# Side-chain swaps in a minibinder against prophage protein 14

The site on prophage protein 14 from Lactobacillus plantarum (Lactiplantibacillus) poses a problem of mixed chemistry: its helices and loops present nonpolar patches alongside charges and exposed backbone. A binder has to cover the former while satisfying the latter. All structures and binding effects described here were computed, not measured in a laboratory.

Target sequence: MLGQVVIHSSVRVNGSLPKVMRLASQTTTETARKAGYSQPMISKLSSGAAKLPYENVRTLLDSIPEKYRPRLALEIAHELVGITPPNADGIAFSDNSLQWASYLQDETNEGLKALGEAKDELRSPRTAKSNRDPIAAVNQLLDAQFVIENALIKFCEDFDLSLVLLEKEREKVWKMAHYIN

Starting binder, 94 residues: GKSQKKFLKLLLRMARAAWNAYNDLVEALRKYRKKKKDGGSSGDSLRDAFKAVLDAAATFFSRRRRLLSAFLAFFLSDDDDDDDIDDVVDDYSS

Predicted starting complex, target first:
């Protein structure tokens, strides 16, 4: 049995803060001025030597140009609550949008395959030799969501789109279609 | 401010709901694997246990996505569209 939910009082931001500053061509000194921190504090946040108090999340995000805020916000959300997808900041992923389109296509295809296998399992008579485990479908869906969230961030950065505005507009459509309340 | 405090309460409720759905999913997986290991027909069919895993997963992914969307909408919108935030808060009041 897993423990209760923890909202952390402070979070690491070193996974994405250096990258968003680099993408924005924004120095630690400039970020510090905009965020109301000292430059040494921004350097410590960037290295992971200090954590960001949750009360200061909005102030730090506001110090970053809007285009790059979703990348930092995804890390902060994951660090605050643990249940949301992390940034895809590992060596397996490139900064290339065409490659991200390929990652997205691959994970979507694996997700569809996993859903098809789950449907087959639900329709099949029970057999003693079935090797299917529903965790495989769950894992593929987790992988798909991780790649989708990171691809959306990457595409919006590369194509100068506001992810927040796009999601607000799609939410109106989802409400009208009764997918959400 | 007042809006930020209200949203932090919503974030906590939504995070709790998502973690509870995750714990339910983990438990459904444990039950399925035990039933499959035991040969699978002592009152619950293995198919019903498999379906319970998929249902728990659907709930988990829905709550996980809504948590992330609410976080991004609140922290990334400078326009402070209070109607959208209030709608989300009302949906998760419990």
């Amino acid at each position: 049995m897993l423990g209760q939910v923890v909202i952390h009082s402070s979070v690491r931001v070193n996974g994405s803060l250096p990258k968003v500053m680099r993408l924005a061509s924004q120095t630690t000194t400039e970020t510090a001025r905009k965020a109301g921190y000292s430059q040494p504090m921004i350097s410590k946040l960037s290295s992971g030597a200090a954590k960001l108090p949750y009360e200061n999340v909005r102030t730090l995000l506001d110090s970053i140009p809007e285009k790059y805020r979703p990348r930092l916000a995804l890390e902060i959300a994951h660090e605050l609550v643990g249940i949301t997808p992390p940034n895809a900041d590992g060596i397996a992923f490139s900064d290339n949008s065409l490659q991200w389109a390929s990652y997205l296509q691959d994970e979507t295809n694996e997700g569809l395959k996993a859903l098809g296998e789950a449907k087959d399992e639900l329709r099949s008579p029970r057999t003693a030799k079935s090797n299917r485990d529903p965790i495989a479908a769950v894992n593929q869906l987790l992988d798909a969501q991780f790649v989708i969230e990171n691809a959306l961030i990457k595409f919006c950065e590369d194509f100068d789109l506001s992810l927040v505005l796009l999601e607000k507009e799609r939410e109106k459509v989802w409400k009208m279609a009764h997918y959400i309340n | 401010g007042k809006s930020q405090k209200k949203f932090l309460k919503l974030l906590l409720r939504m995070a709790r709901a998502a973690w509870n759905a995750y714990n339910d999913l983990v438990e459904a997986l444990r039950k399925y694997r035990k039933k499959k290991k035991d040969g699978g027909s002592s009152g619950d069919s293995l198919r019903d246990a498999f379906k319970a895993v998929l249902d728990a997963a659907a709930t988990f992914f829905s709550r996980r996505r809504r948590l992330l969307s609410a976080f991004l909408a609140f922290f990334l919108s400078d326009d402070d569209d209070d109607d959208d935030i209030d709608d989300v808060v009302d949906d998760y009041s419990s």

Each round was built on the best design so far, the incumbent, and compared with it. Every swap was in the binder.

## Round 1: F61M and L68I

Carrying F61M and L68I in helix 2, the binder formed a weaker predicted interaction than the incumbent, which stayed. Methionine kept the target's L141 and L142 and reached Q145, but left V138. Isoleucine traded the target's L74 for P85. Thinner nonpolar coverage may explain the loss, though neither swap was tested alone.

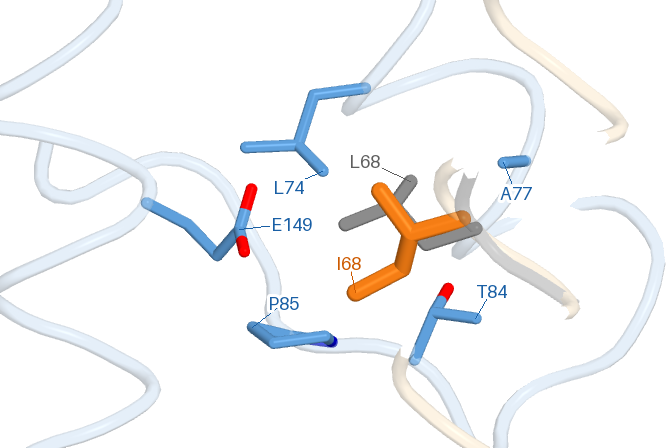
L68I near target L74, T84, P85 and E149, with the old side chain gray, the new one orange and target residues blue. These views use one predicted model apiece and draw its polar contacts as dashes; the description keeps to bonds found in a majority of the models.

## Round 2: W19M and L76W

The variant with W19M in helix 1 and L76W in helix 2 lost predicted affinity and was dropped. Methionine gave up the target's G82 and I83, along with tryptophan's hydrogen bond to the V81 backbone. Binder L76 had nestled among target L61, R69, P70, A73 and V164. Its replacement touched only V164 and L165, suggesting that the large ring did not fit the pocket.

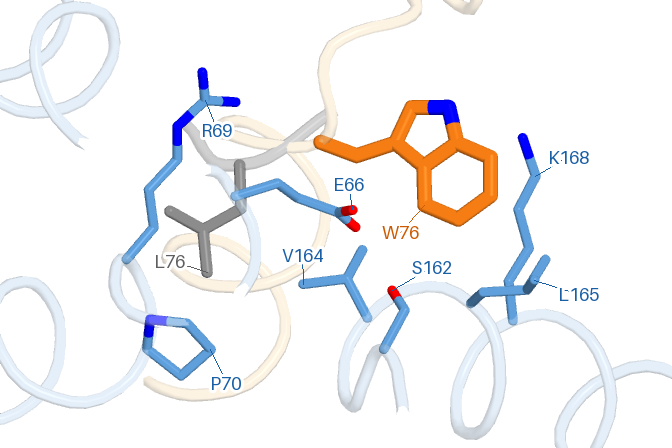
L76W with target R69, P70, V164 and L165.

## Round 3: Y32D and L76V

Y32D in helix 1 with L76V probably made a far worse binder, and the incumbent stood. The variant could not be placed reliably, so its contacts were unknown. Tyrosine had covered the target's P134 and hydrogen-bonded to the R132 backbone. Aspartate lacks that ring and reach, while valine may have underfilled the leucine's pocket.

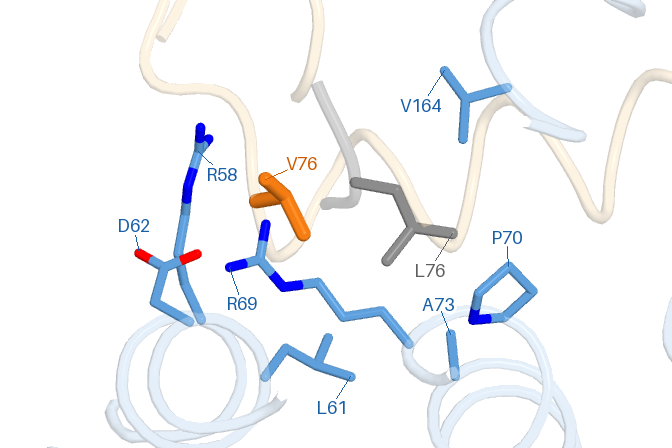
L76V laid onto the earlier design's pose, with target L61, R69, P70, A73 and V164.

## Round 4: F61V and R64F

Predicted binding after F61V and R64F, both in helix 2, was far weaker, and the pair was discarded. Again no trustworthy binding geometry emerged. Binder R64 had lain along target T84 and P85, hydrogen-bonding to Q145 and the I83 backbone. A phenyl ring cannot donate those bonds, and valine offers much less surface than phenylalanine to the patch around target L141.

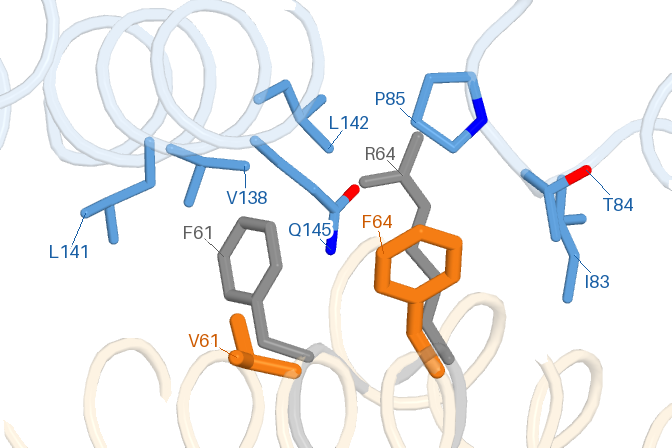
R64F and F61V with target I83, T84, P85, V138, L141, L142 and Q145.

## Round 5: S69R and D91N

S69R in helix 2 with D91N in helix 3 improved predicted binding, and this design became the incumbent. Neither original residue had held a steady contact. The new arginine formed salt bridges with target E149 and E167, whereas asparagine only grazed target N181. A long cation reaching an acidic patch was the likelier cause, though the swaps were not separated.

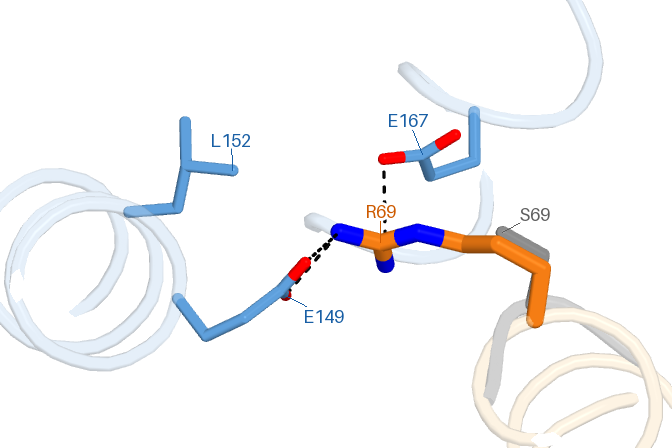
S69R with target E149, L152 and E167.

## Round 6: R16H and F74T

With R16H in helix 1 and F74T in helix 2, the modelled interaction was weaker than the incumbent's, so neither was kept. The shorter histidine scarcely reached target V5, on which arginine had rested. Threonine retained the backbone hydrogen bond to target R58. Binder L11 lost target I7 and V81, and binder F75 lost Y54, hinting at looser packing nearby.

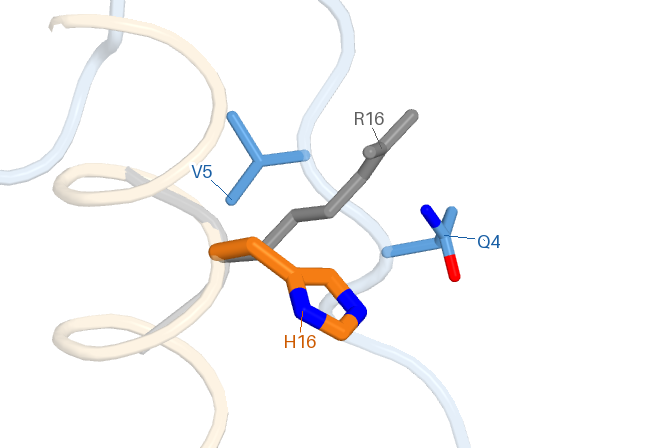
R16H beside target Q4 and V5.

## Round 7: L68H and R69K

Pairing L68H with R69K in helix 2 brought a large loss of predicted affinity, and the incumbent remained. Histidine hydrogen-bonded to target E149 but abandoned L74 and T84. Lysine kept the salt bridge to target E167 and lost the one to E149. As with isoleucine earlier, position 68 no longer reached target L74, and a polar bond was apparently poor compensation.

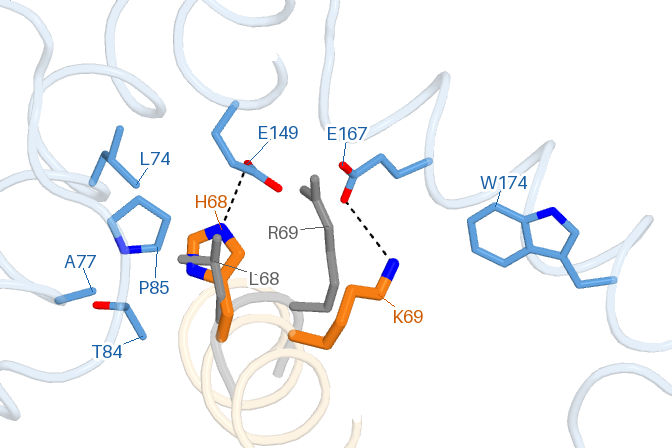
L68H and R69K with target L74, T84, E149 and E167.

## Round 8: R64H and N91L

R64H in helix 2 with N91L in helix 3 was predicted to bind far worse and was set aside. The complex was too uncertain to read contacts from. Binder N91 had hardly met the target, so suspicion fell on position 64. Histidine, like phenylalanine, probably could not reproduce arginine's reach to both target Q145 and the I83 backbone.

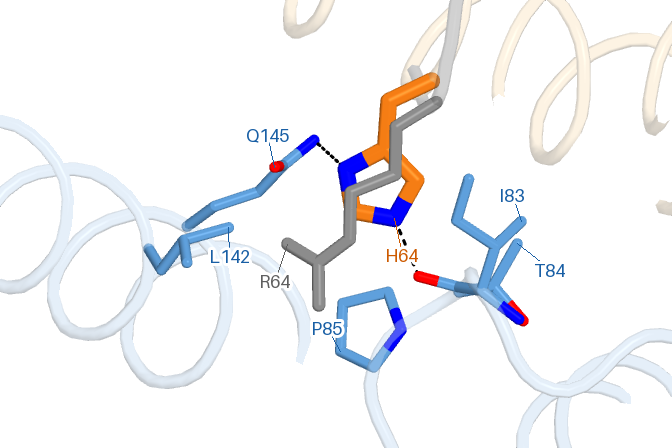
R64H with target I83, T84, P85 and Q145.

## Round 9: L8V and S77D

Computed binding after L8V in helix 1 and S77D in the loop following helix 2 was weaker, leaving the incumbent in place. Valine still touched target Y54, but binder F75 no longer did. Aspartate exchanged serine's backbone hydrogen bond to target R58 for contact with V164 and a salt bridge to K168. The new charge pair seemingly did not offset those losses.

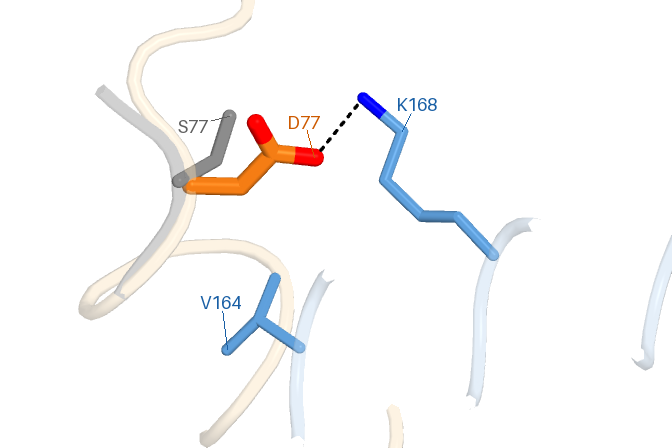
S77D with target V164 and K168.

## Round 10: A15I and F74E

A15I in helix 1 with F74E in helix 2 worsened predicted binding and was not adopted. Isoleucine added target V5 to alanine's I7 and V81, but binder W19 lost its hydrogen bond to the V81 backbone, possibly through crowding. Glutamate kept the backbone bond to target R58 without forming a salt bridge.

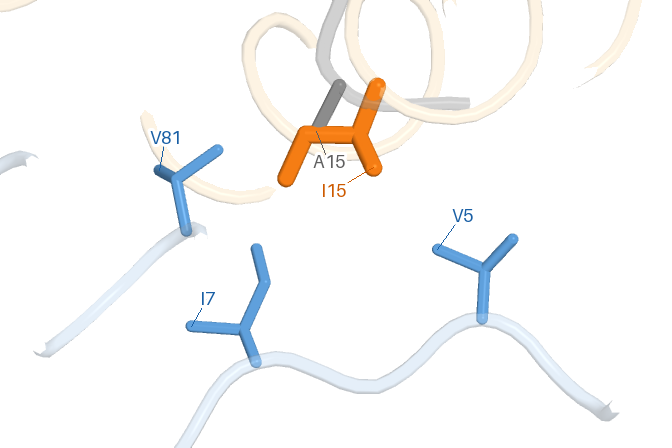
A15I with target V5, I7 and V81.

## Round 11: L72M and A73L

Carrying L72M and A73L in helix 2, the binder formed a stronger predicted interaction and took over as incumbent. Methionine kept leucine's contact with target A73 and extended to target L74. At binder position 73, where alanine had made no lasting contact, leucine lay against target K168, whose long side chain offers nonpolar surface. The added packing plausibly drove the gain, which came even though binder R69 lost its salt bridge to target E149.

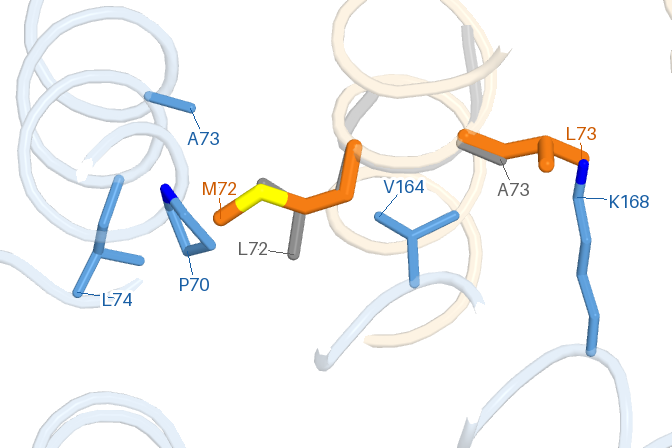
L72M and A73L with target P70, A73, L74, V164 and K168.

## Round 12: R47F and F61L

The variant with R47F and F61L in helix 2 had about the same predicted affinity, so the incumbent was retained. At position 47, phenylalanine kept target P125 and exchanged L122 for E121 and R126. Leucine at 61, like methionine before it, left target V138 and reached Q145. Either both swaps were tolerated or their effects cancelled.

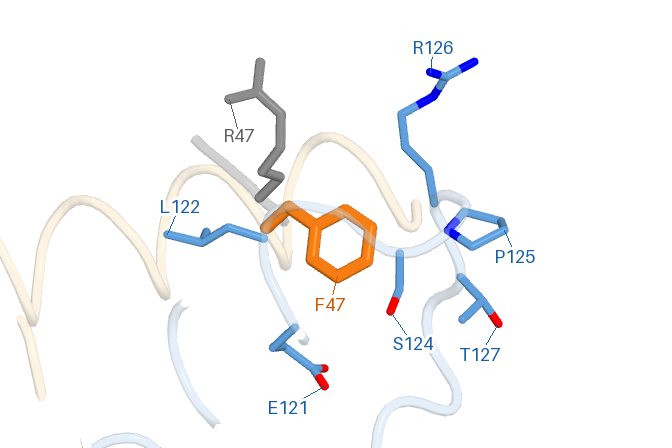
R47F with target E121, L122, P125 and R126.

## Round 13: L11G and F50Y

L11G in helix 1 with F50Y in helix 2 probably gave a worse binder and went no further. Glycine removed the side chain that had covered target V81, and it can also destabilize a helix. Tyrosine kept target A118, E121 and P134 but lost L122, perhaps shifting to accommodate its hydroxyl.

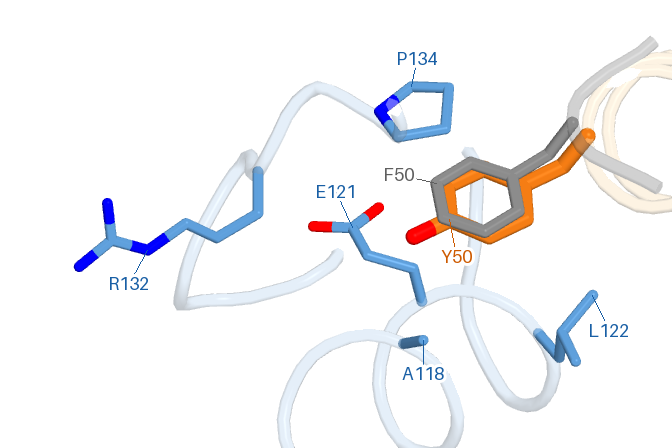
F50Y with target A118, E121, L122 and P134.

## Round 14: R47N and L76T

Binding after R47N and L76T in helix 2 was predicted to be far weaker, and the incumbent held. Asparagine only brushed target E121 and L122, where arginine had rested against L122 and P125. Threonine kept target R69 and V164 but lost L61, P70 and A73. A short, polar side chain seemed ill suited to this largely nonpolar pocket.

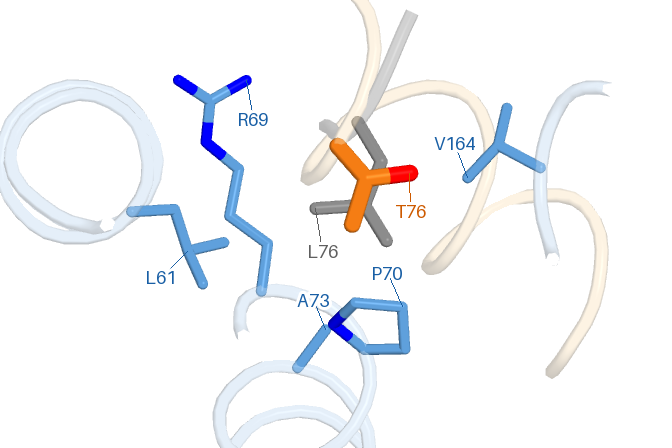
L76T with target L61, R69, P70, A73 and V164.

## Round 15: F50N and F71Y

F50N with F71Y, both in helix 2, sharply worsened predicted binding and was rejected. Of phenylalanine's target partners A118, E121, L122 and P134, asparagine retained only P134. Tyrosine at 71 moved from target A73 and I76 toward V81, and binder F75 shifted into the vacated area. Both swaps put polar groups against mostly nonpolar surface, a likely cost.

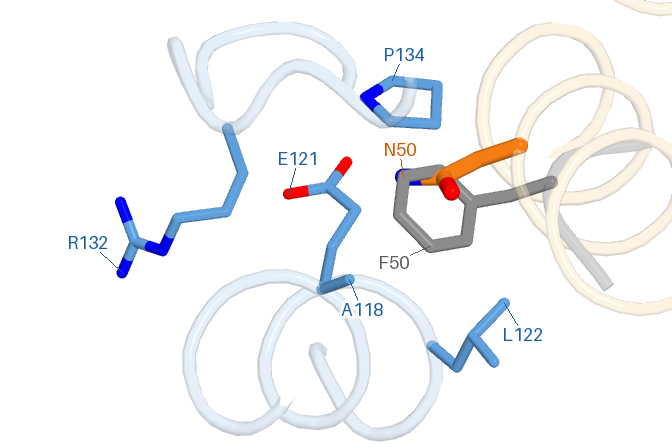
F50N with target A118, E121, L122 and P134.

## Round 16: L8I and L25F

With L8I and L25F in helix 1, the modelled interaction was weaker than the incumbent's, and both were left behind. Isoleucine still met target Y54, and phenylalanine added target I135 to leucine's V138, so the direct contacts did not explain the loss. Elsewhere, binder Y22 lost target I83 and binder F75 lost Y54, the latter also seen with L8V.

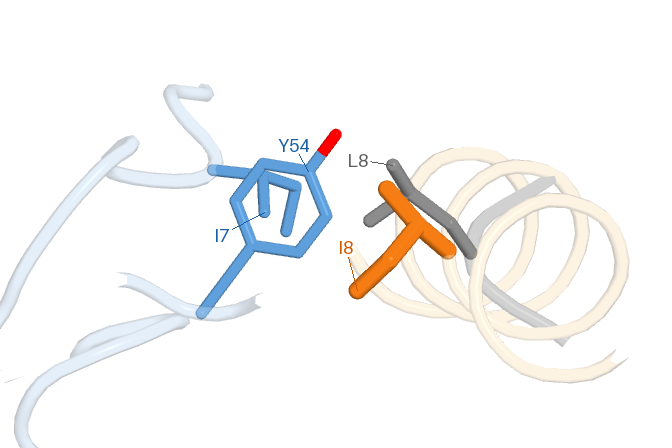
L8I with target I7 and Y54.

## The final design

The best design came from round 11 and carried S69R, L72M, A73L and D91N. It was predicted to bind far better than the start, with a confidently modelled interface.

Final sequence: GKSQKKFLKLLLRMARAAWNAYNDLVEALRKYRKKKKDGGSSGDSLRDAFKAVLDAAATFFSRRRRLLRAFMLFFLSDDDDDDDIDDVVDNYSS

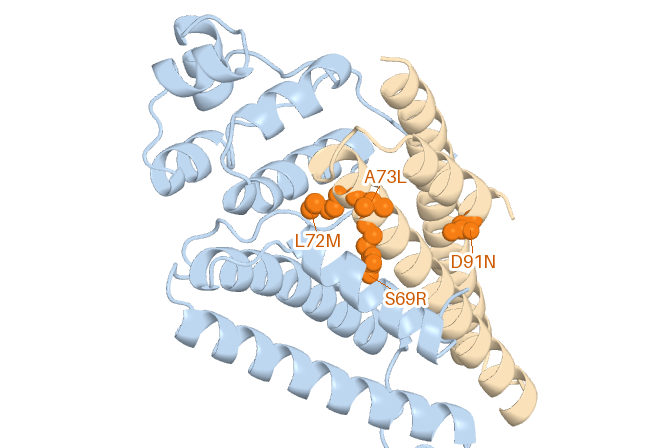
The final complex, with the target pale blue, the binder pale orange and side chains that differ from the start shown as orange spheres.

## What this target wants

The predictions favored a nonpolar face along binder helix 2, though paired swaps left each position's share uncertain. Leucine suited position 76, in the pocket of target L61, P70, A73 and V164, and position 68, against target L74. Phenylalanine suited position 50, between target L122 and P134, and position 71, over target I76, A77 and L80. Binder F75 covered target Y54, V57 and L61. Position 61 appeared to accept phenylalanine or leucine, and position 47 a long or aromatic side chain. In helix 1, the favored design kept L8, L11, a small A15, W19 and Y32.

Among polar contacts, the predictions favored binder R64, bonding to target Q145 and the I83 backbone, and binder R69 facing target E167. Gains came with longer side chains at underused positions 69, 72 and 73.

The predictions argued against rings in place of R64, against tryptophan or short branched residues at 76, and against polar groups at 50, 68 or 71. A new hydrogen bond or salt bridge did not rescue variants that gave up existing packing.